# Side-chain replacements in a minibinder for citrate lyase acyl carrier protein

How can a small protein cover exposed hydrophobic side chains while accommodating the positive charges beside them? That was the problem posed by a largely helical site on bacterial citrate lyase acyl carrier protein, where leucine and phenylalanine lay near several arginines.

Target sequence: MELMKPSKAGTYESNDIYIMLFPNAEETSIELESNVYETFGEAIKKVILETLSEFNIKNVLVRAIDKGALDFTIRARLITAIKRGANHE

Starting binder, 73 residues: NPSIEEILKMILAHEEEPVDGYAPDELRAFAKEFVKVPEARRAFRKFLKKNGPKGLSAKGFAKFLKEYSKEQQ

The two are predicted to dock like this:
């Protein structure tokens, strides 16, 4: 699966995560803001990287604003954004 | 007895309109990801027992997702 256009999923609500994806010609990078960044920031990034790997998504800028989302919420929102950004007509 | 995964496939299969702020593609993604978590599956079974037939719907699942997220804080 290949990211063809910018995409987004999620909300800024408590217990949710807002995710934007942008094609990035050079590399994959993650810009994460989180109200629990100090404790869980690396775990959140790991979930993001693992999910991108599952879909073979490379060369993407991930911008995420987390308000305490559970891991399955992070995955659900990211997968939604991936599918929305993959141009399948 | 159908599995939680089969139940969610059934109630979300023909959903084409937003439900409580979730688009259909969002609800399907949530369903696929939450069934991978044994604790979440058990919580959904308890939710279904408590809410009866009303829980067996896209609205029921959306309500569950919001309640479960709050309880896990």
């Amino acid at each position: 699966m290949e990211l063809m256009k910018p995409s987004k999923a999620g909300t800024y609500e408590s217990n949710d995560i807002y995710i934007m994806l942008f094609p990035n010609a050079e590399e994959t990078s993650i810009e994460l803001e989180s109200n629990v960044y100090e404790t869980f920031g690396e775990a959140i990034k790991k979930v993001i990287l693992e999910t991108l790997s599952e879909f073979n998504i490379k060369n993407v800028l991930v911008r995420a604003i987390d308000k305490g989302a559970l891991d399955f919420t992070i995955r659900a929102r990211l997968i939604t954004a991936i599918k929305r950004g993959a141009n399948h007509e | 007895n159908p599995s939680i995964e089969e139940i969610l496939k059934m109630i979300l299969a023909h959903e084409e309109e937003p439900v409580d702020g979730y688009a259909p593609d969002e609800l399907r993604a949530f369903a696929k990801e939450f069934v991978k978590v044994p604790e979440a599956r058990r919580a959904f079974r308890k939710f279904l027992k408590k809410n009866g037939p009303k829980g067996l719907s896209a609205k029921g699942f959306a309500k569950f997702l919001k309640e479960y997220s709050k309880e896990q804080q």

All structures and binding outcomes described here were computed by a model, and none was measured. Each mutant was made from the template, meaning the best design up to that point, and replacements were carried forward only where stated.

## Tyr68 to Leu and Lys70 to Ser

In binder helix 4, Tyr68 rested against target Leu70 and Phe72, while Lys70 grazed target Asn15. Replacing both was predicted to impair binding severely. Leu68 reached only Phe72, and Ser70 stayed marginal. Binder Leu65 also lost target Phe72, and binder Gln73 lost Asn15, suggesting that the helix sat less snugly.

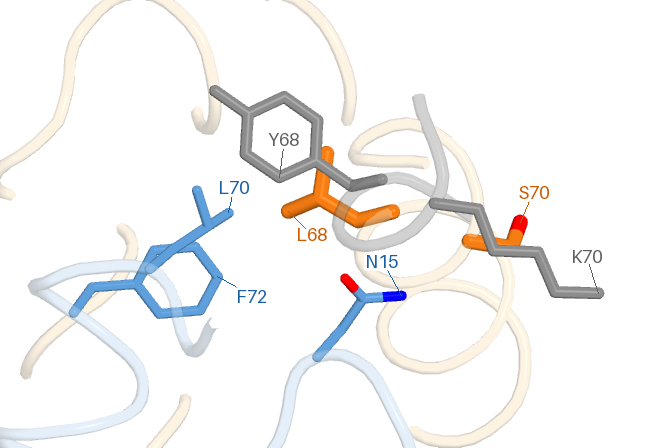
Tyr68 to Leu and Lys70 to Ser, with old side chains gray, new ones orange, and target Asn15, Leu70 and Phe72 blue. Here and below, any dashes link polar atoms that lie close in one sampled model; the description keeps to bonds found in a majority of the models.

## Asp25 to Ser and Ser69 to Val

Asp25 in binder helix 2 formed a salt bridge with target Arg84; Ser69 in helix 4 brushed target Asn15, Leu70 and Thr73. By the model, this mutant was far less likely to bind. It could not be placed reliably. Losing the acidic partner of Arg84 was a plausible cause, although that replacement was not tested alone.

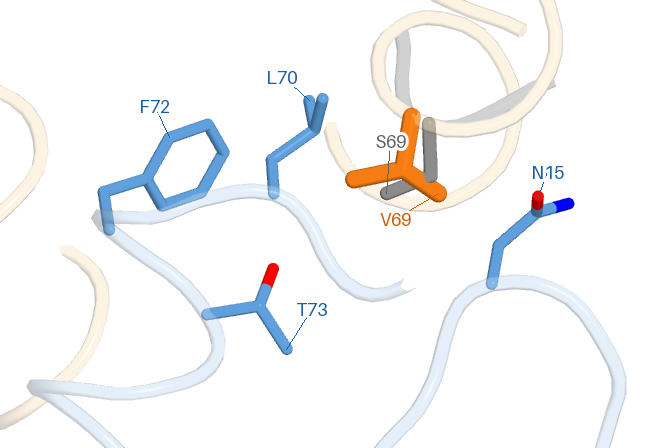
Ser69 to Val, with target Asn15, Leu70, Phe72 and Thr73.

## Tyr22 to Gln

Tyr22, in a binder loop, made only glancing contact with target Arg77. With glutamine there, the modelled interface deteriorated sharply, leaving no dependable pose. So faint a contact did not explain the loss; perhaps the ring supported the binder's own fold.

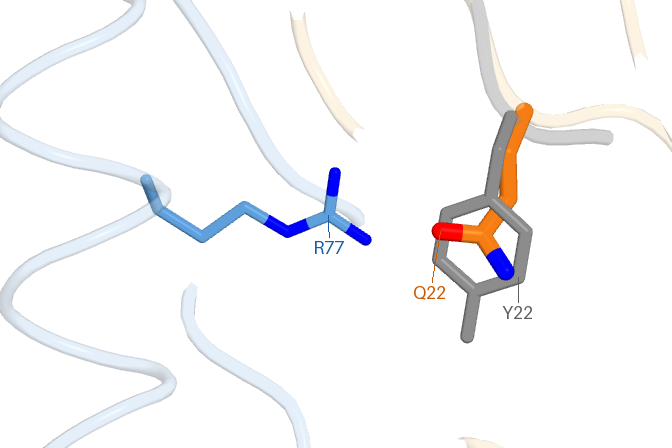
Tyr22 to Gln, overlaid on the template's pose, with target Arg77.

## Glu33 to Val

Glu33 in binder helix 2 lay against target Arg75, Ala76 and Ile79, pairing its charge with Arg75. Valine was predicted to impair binding greatly. It touched target Phe72, Arg75 and Ala76 but could not form the salt bridge, which probably mattered. Helix 4 also lost contacts, and a new bridge from binder Lys36 to target Glu54 did not compensate.

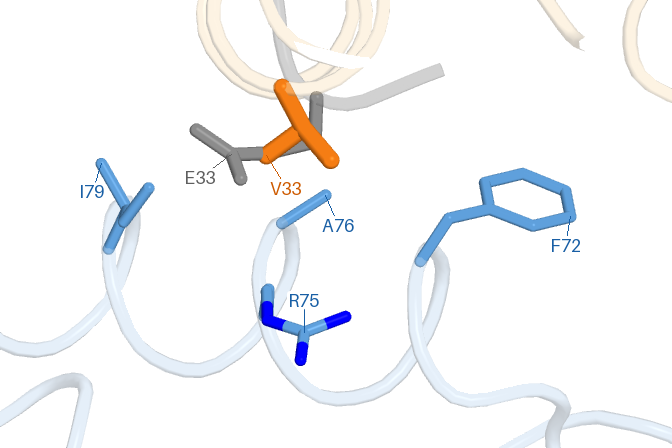
Glu33 to Val, with target Phe72, Arg75, Ala76 and Ile79.

## Ala29 to Gly and Tyr68 to Phe

Ala29 in binder helix 2 sat against target Ala76, and Tyr68 covered target Leu70 and Phe72. The modelled interface deteriorated markedly. Phe68 kept both ring contacts, whereas Gly29 only skimmed target Ala76 and Thr80. Glycine may have loosened the packing and the helix, though the missing tyrosine hydroxyl could also have contributed.

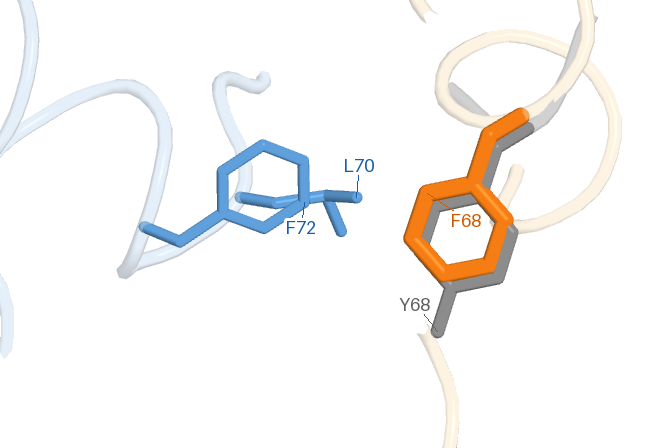
Tyr68 to Phe, with target Leu70 and Phe72.

## Glu26 to Asp

From binder helix 2, Glu26 formed salt bridges with target Arg77 and Arg84 and lay along the latter. The aspartate mutant was much less likely to bind, by the model. Asp26 retained both bridges and gained packing and a hydrogen bond with target Thr80, but no longer packed against Arg84. Reach and geometry apparently mattered even when charge was conserved.

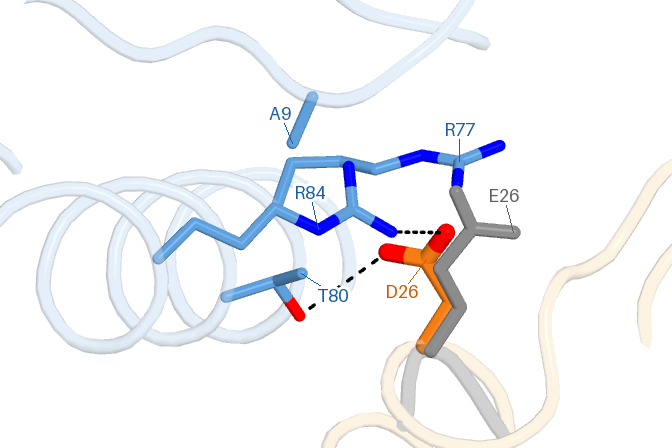
Glu26 to Asp, with target Ala9, Arg77, Thr80 and Arg84.

## Ser69 to Asp and Gln73 to Arg

Binder Ser69 lightly touched target Asn15, Leu70 and Thr73, and the binder's terminal Gln73 hydrogen-bonded to Asn15. Together, the replacements were predicted to impair binding heavily. No trustworthy pose emerged. A carboxylate near hydrophobic Leu70 may have been costly, as may losing the glutamine's bond.

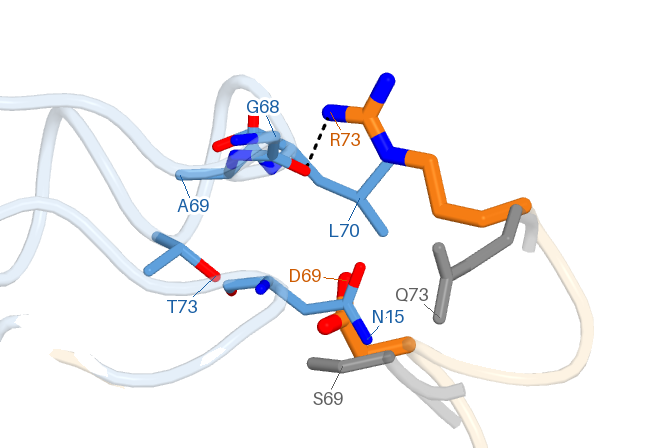
Ser69 to Asp and Gln73 to Arg, with target Asn15, Gly68, Ala69, Leu70 and Thr73.

## Glu26 to Ile and Glu33 to Asp

Binder Glu26 paired with target Arg77 and Arg84, and Glu33 with target Arg75. The model judged this mutant far less likely to bind and left its placement uncertain. Removing one acid while shortening the other probably spoiled the match to the arginines.

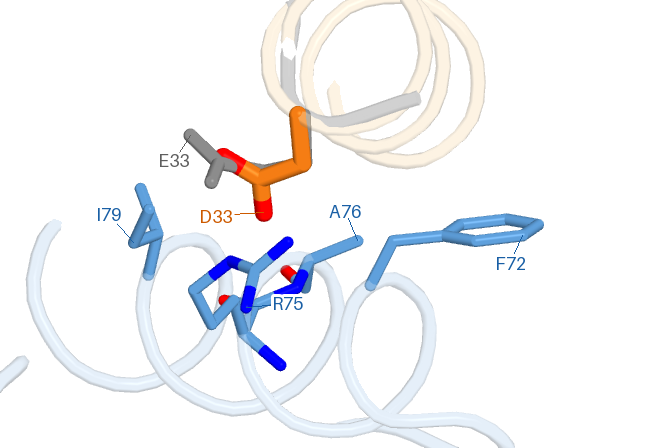
Glu33 to Asp, overlaid on the template's pose, with target Phe72, Arg75, Ala76 and Ile79.

## Leu65 to Phe

Leu65 in binder helix 4 leaned on target Phe72. With phenylalanine, the modelled interface deteriorated drastically, and no reliable arrangement was found. The side chain remained hydrophobic, so the ring's bulk or shape was the likely difficulty.

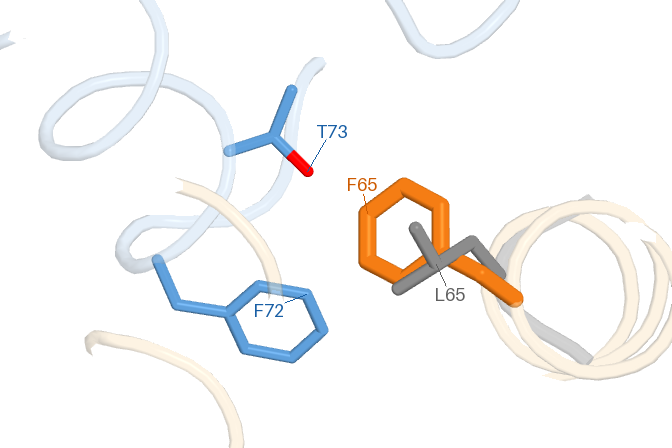
Leu65 to Phe, with target Phe72 and Thr73.

## Ser69 to Gln and Lys70 to Ala

Both binder residues grazed target Asn15, and Ser69 also brushed target Leu70 and Thr73. This pair was predicted to improve binding, and the mutant became the template. Gln69 hydrogen-bonded to Thr73, while Ala70 remained peripheral. The new bond, alanine's preference for helices, or reduced positive charge could each have helped.

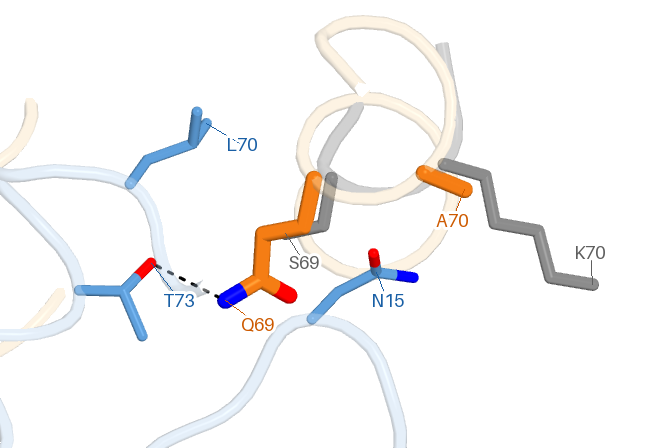
Ser69 to Gln and Lys70 to Ala, with target Asn15, Leu70 and Thr73.

## Gln69 to Val and Ala70 to Ser

Binder Gln69 bonded to target Thr73, and Ala70 just reached target Asn15. The modelled interface deteriorated on replacing them. Val69 traded the hydrogen bond for packing against target Asn15 and Leu70, and binder Glu33 gained contact with target Phe72. Both new residues suit helices less well, which may have outweighed the added packing.

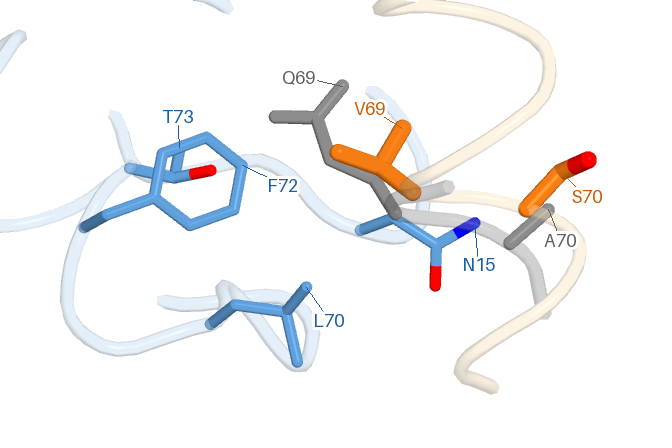
Gln69 to Val and Ala70 to Ser, with target Asn15, Leu70, Phe72 and Thr73.

## Met10 to Arg

Met10 in binder helix 1 had no persistent contact with the target. Arginine made the design more likely to bind, by the model, and was carried into the template. Arg10 also lacked a steady partner on the target, so contacts did not explain the gain.

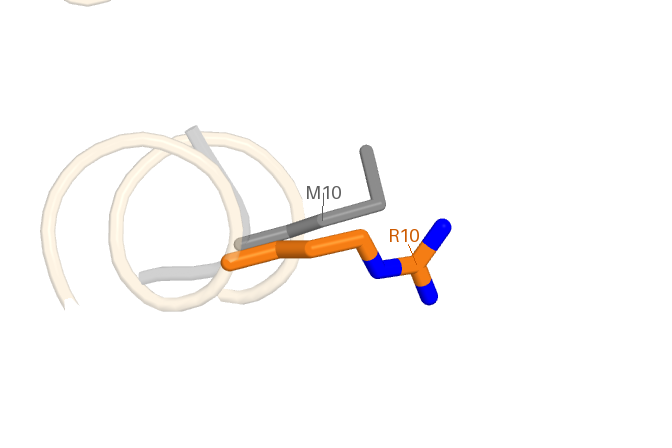
Met10 to Arg, with no target residue near enough to draw.

## Tyr68 to Trp and Gln69 to Leu

Binder Tyr68 lay over target Leu70 and Phe72, next to the bond from Gln69 to target Thr73. A large impairment of binding was predicted, with no credible pose. Tryptophan may have been too bulky, but its effect could not be separated from that of leucine.

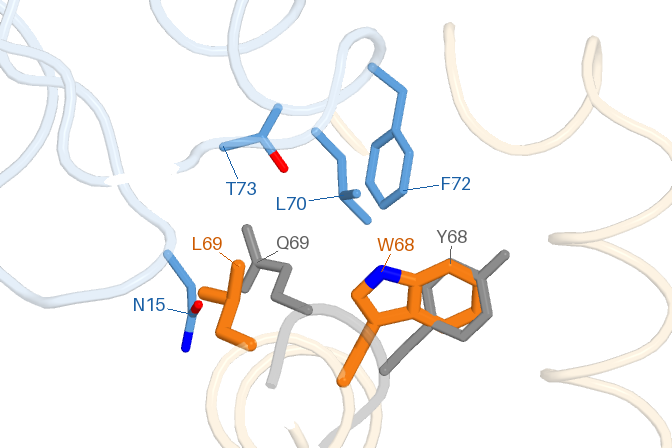
Tyr68 to Trp and Gln69 to Leu, overlaid on the template's pose, with target Asn15, Leu70, Phe72 and Thr73.

## Gln69 to Ser

Here binder Gln69, the hydrogen-bond partner of target Thr73, reverted to serine. Predicted binding was essentially unchanged, and the template kept glutamine. Ser69 merely skimmed target Asn15, Leu70 and Thr73. The bond therefore seemed dispensable, hinting that Lys70 to Ala had contributed to the earlier gain.

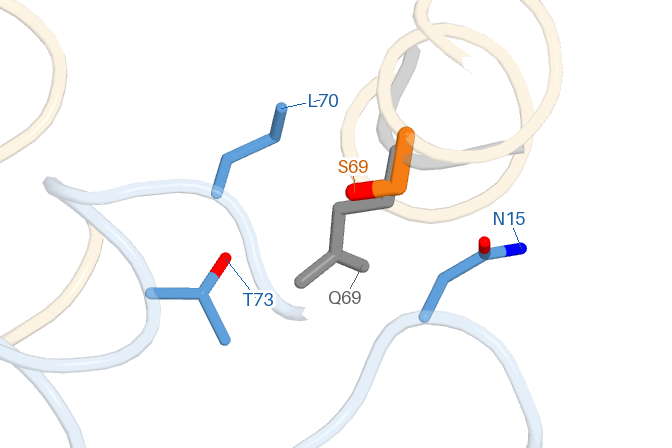
Gln69 to Ser, with target Asn15, Leu70 and Thr73.

## Leu65 to Tyr

Binder Leu65 rested on target Phe72. Tyrosine left the mutant far less likely to bind, by the model. Tyr65 kept that contact and hydrogen-bonded to target Thr73, but binder Phe30 lost its packing against both residues. As with phenylalanine, an aromatic ring here probably crowded its neighbours.

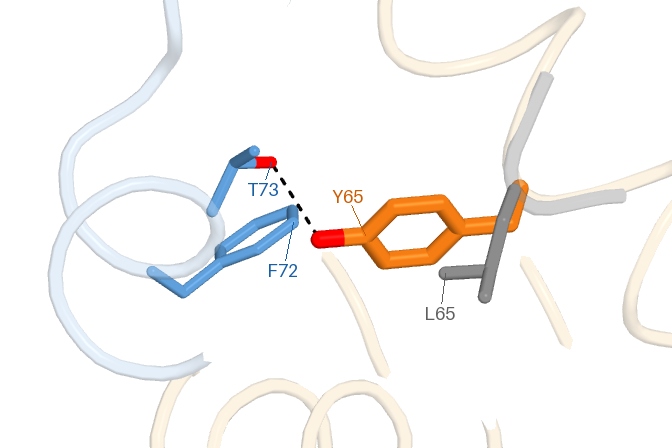
Leu65 to Tyr, with target Phe72 and Thr73.

## Phe34 to Met and Leu56 to Lys

Phe34 in binder helix 2 touched target Phe72, while Leu56, in a binder loop, had no lasting target contact. The modelled interface improved, and both replacements entered the template. Met34 still met Phe72, Lys56 found no steady target partner, and binder Lys36 approached the like-charged target Arg75. Flexible methionine may have fitted better, or lysine may have suited the loop; neither was tested alone.

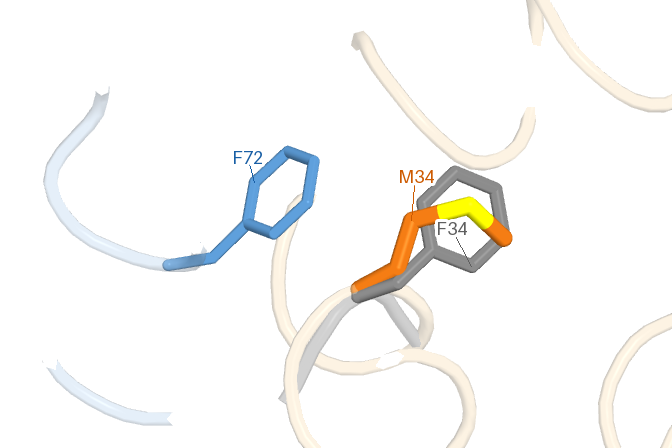
Phe34 to Met, with target Phe72.

## Phe30 to Leu and Gln69 to Ser

Phe30 in binder helix 2 spanned target Phe72, Thr73, Ala76 and Arg77, and Gln69 bonded to Thr73. The model found this mutant about as likely to bind, so the template stood. Leu30 lost only Arg77, Ser69 settled against target Asn15, and binder Glu33 gained contact with Phe72. Leucine apparently preserved enough hydrophobic cover.

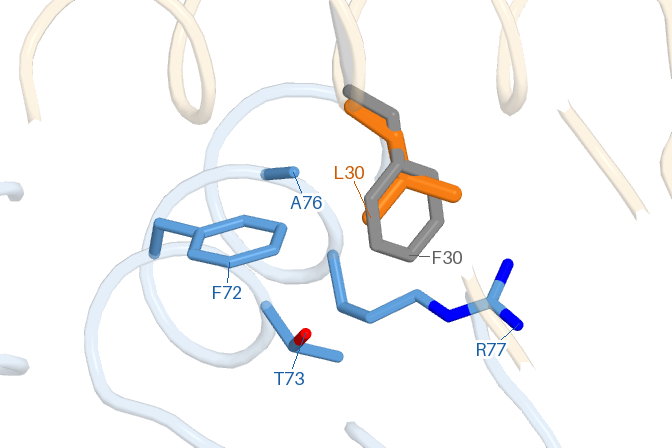
Phe30 to Leu, with target Phe72, Thr73, Ala76 and Arg77.

## The resulting design and what the target favored

The best design combined Met10 to Arg, Phe34 to Met, Leu56 to Lys, Ser69 to Gln and Lys70 to Ala. By the model, it was far more likely to bind than the starting design, and its interface was predicted with confidence.

Final sequence: NPSIEEILKRILAHEEEPVDGYAPDELRAFAKEMVKVPEARRAFRKFLKKNGPKGKSAKGFAKFLKEYQAEQQ

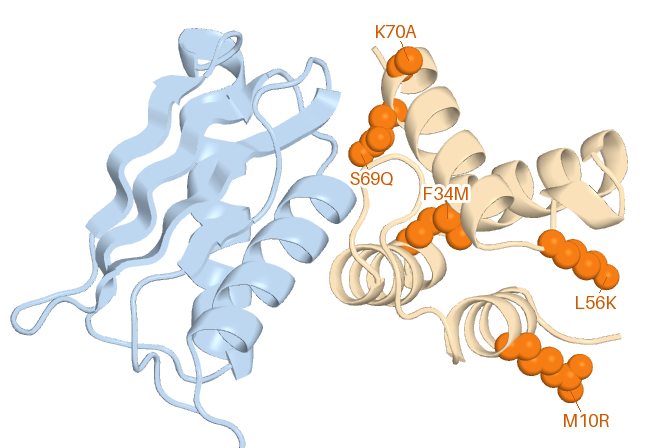
The final complex, with the target pale blue, the binder pale orange, and side chains differing from the start as orange spheres.

The predictions favored acids on binder helix 2 facing the target's arginines: Asp25 for Arg84, a full-length Glu26 for Arg77 and Arg84, and Glu33 for Arg75. Beside them, binder Ala29 fitted against target Ala76, while binder Phe30, Met34, Val37, Leu65 and Tyr68 surrounded target Phe72, with Tyr68 also covering target Leu70. Binder position 69 accepted glutamine or serine, and position 30 tolerated leucine alongside Ser69. The gains came in mutants that kept this chemistry and included changes at or beyond the edge of the interface.

The predictions argued against shortening Glu26, replacing Glu33 with valine, putting an aromatic ring at position 65, or exchanging Tyr22 for glutamine. Losing Asp25, placing glycine at 29 and replacing Tyr68 also looked unfavorable, though only in paired replacements. An extra hydrogen bond or salt bridge did not rescue the modelled interface when established packing was lost.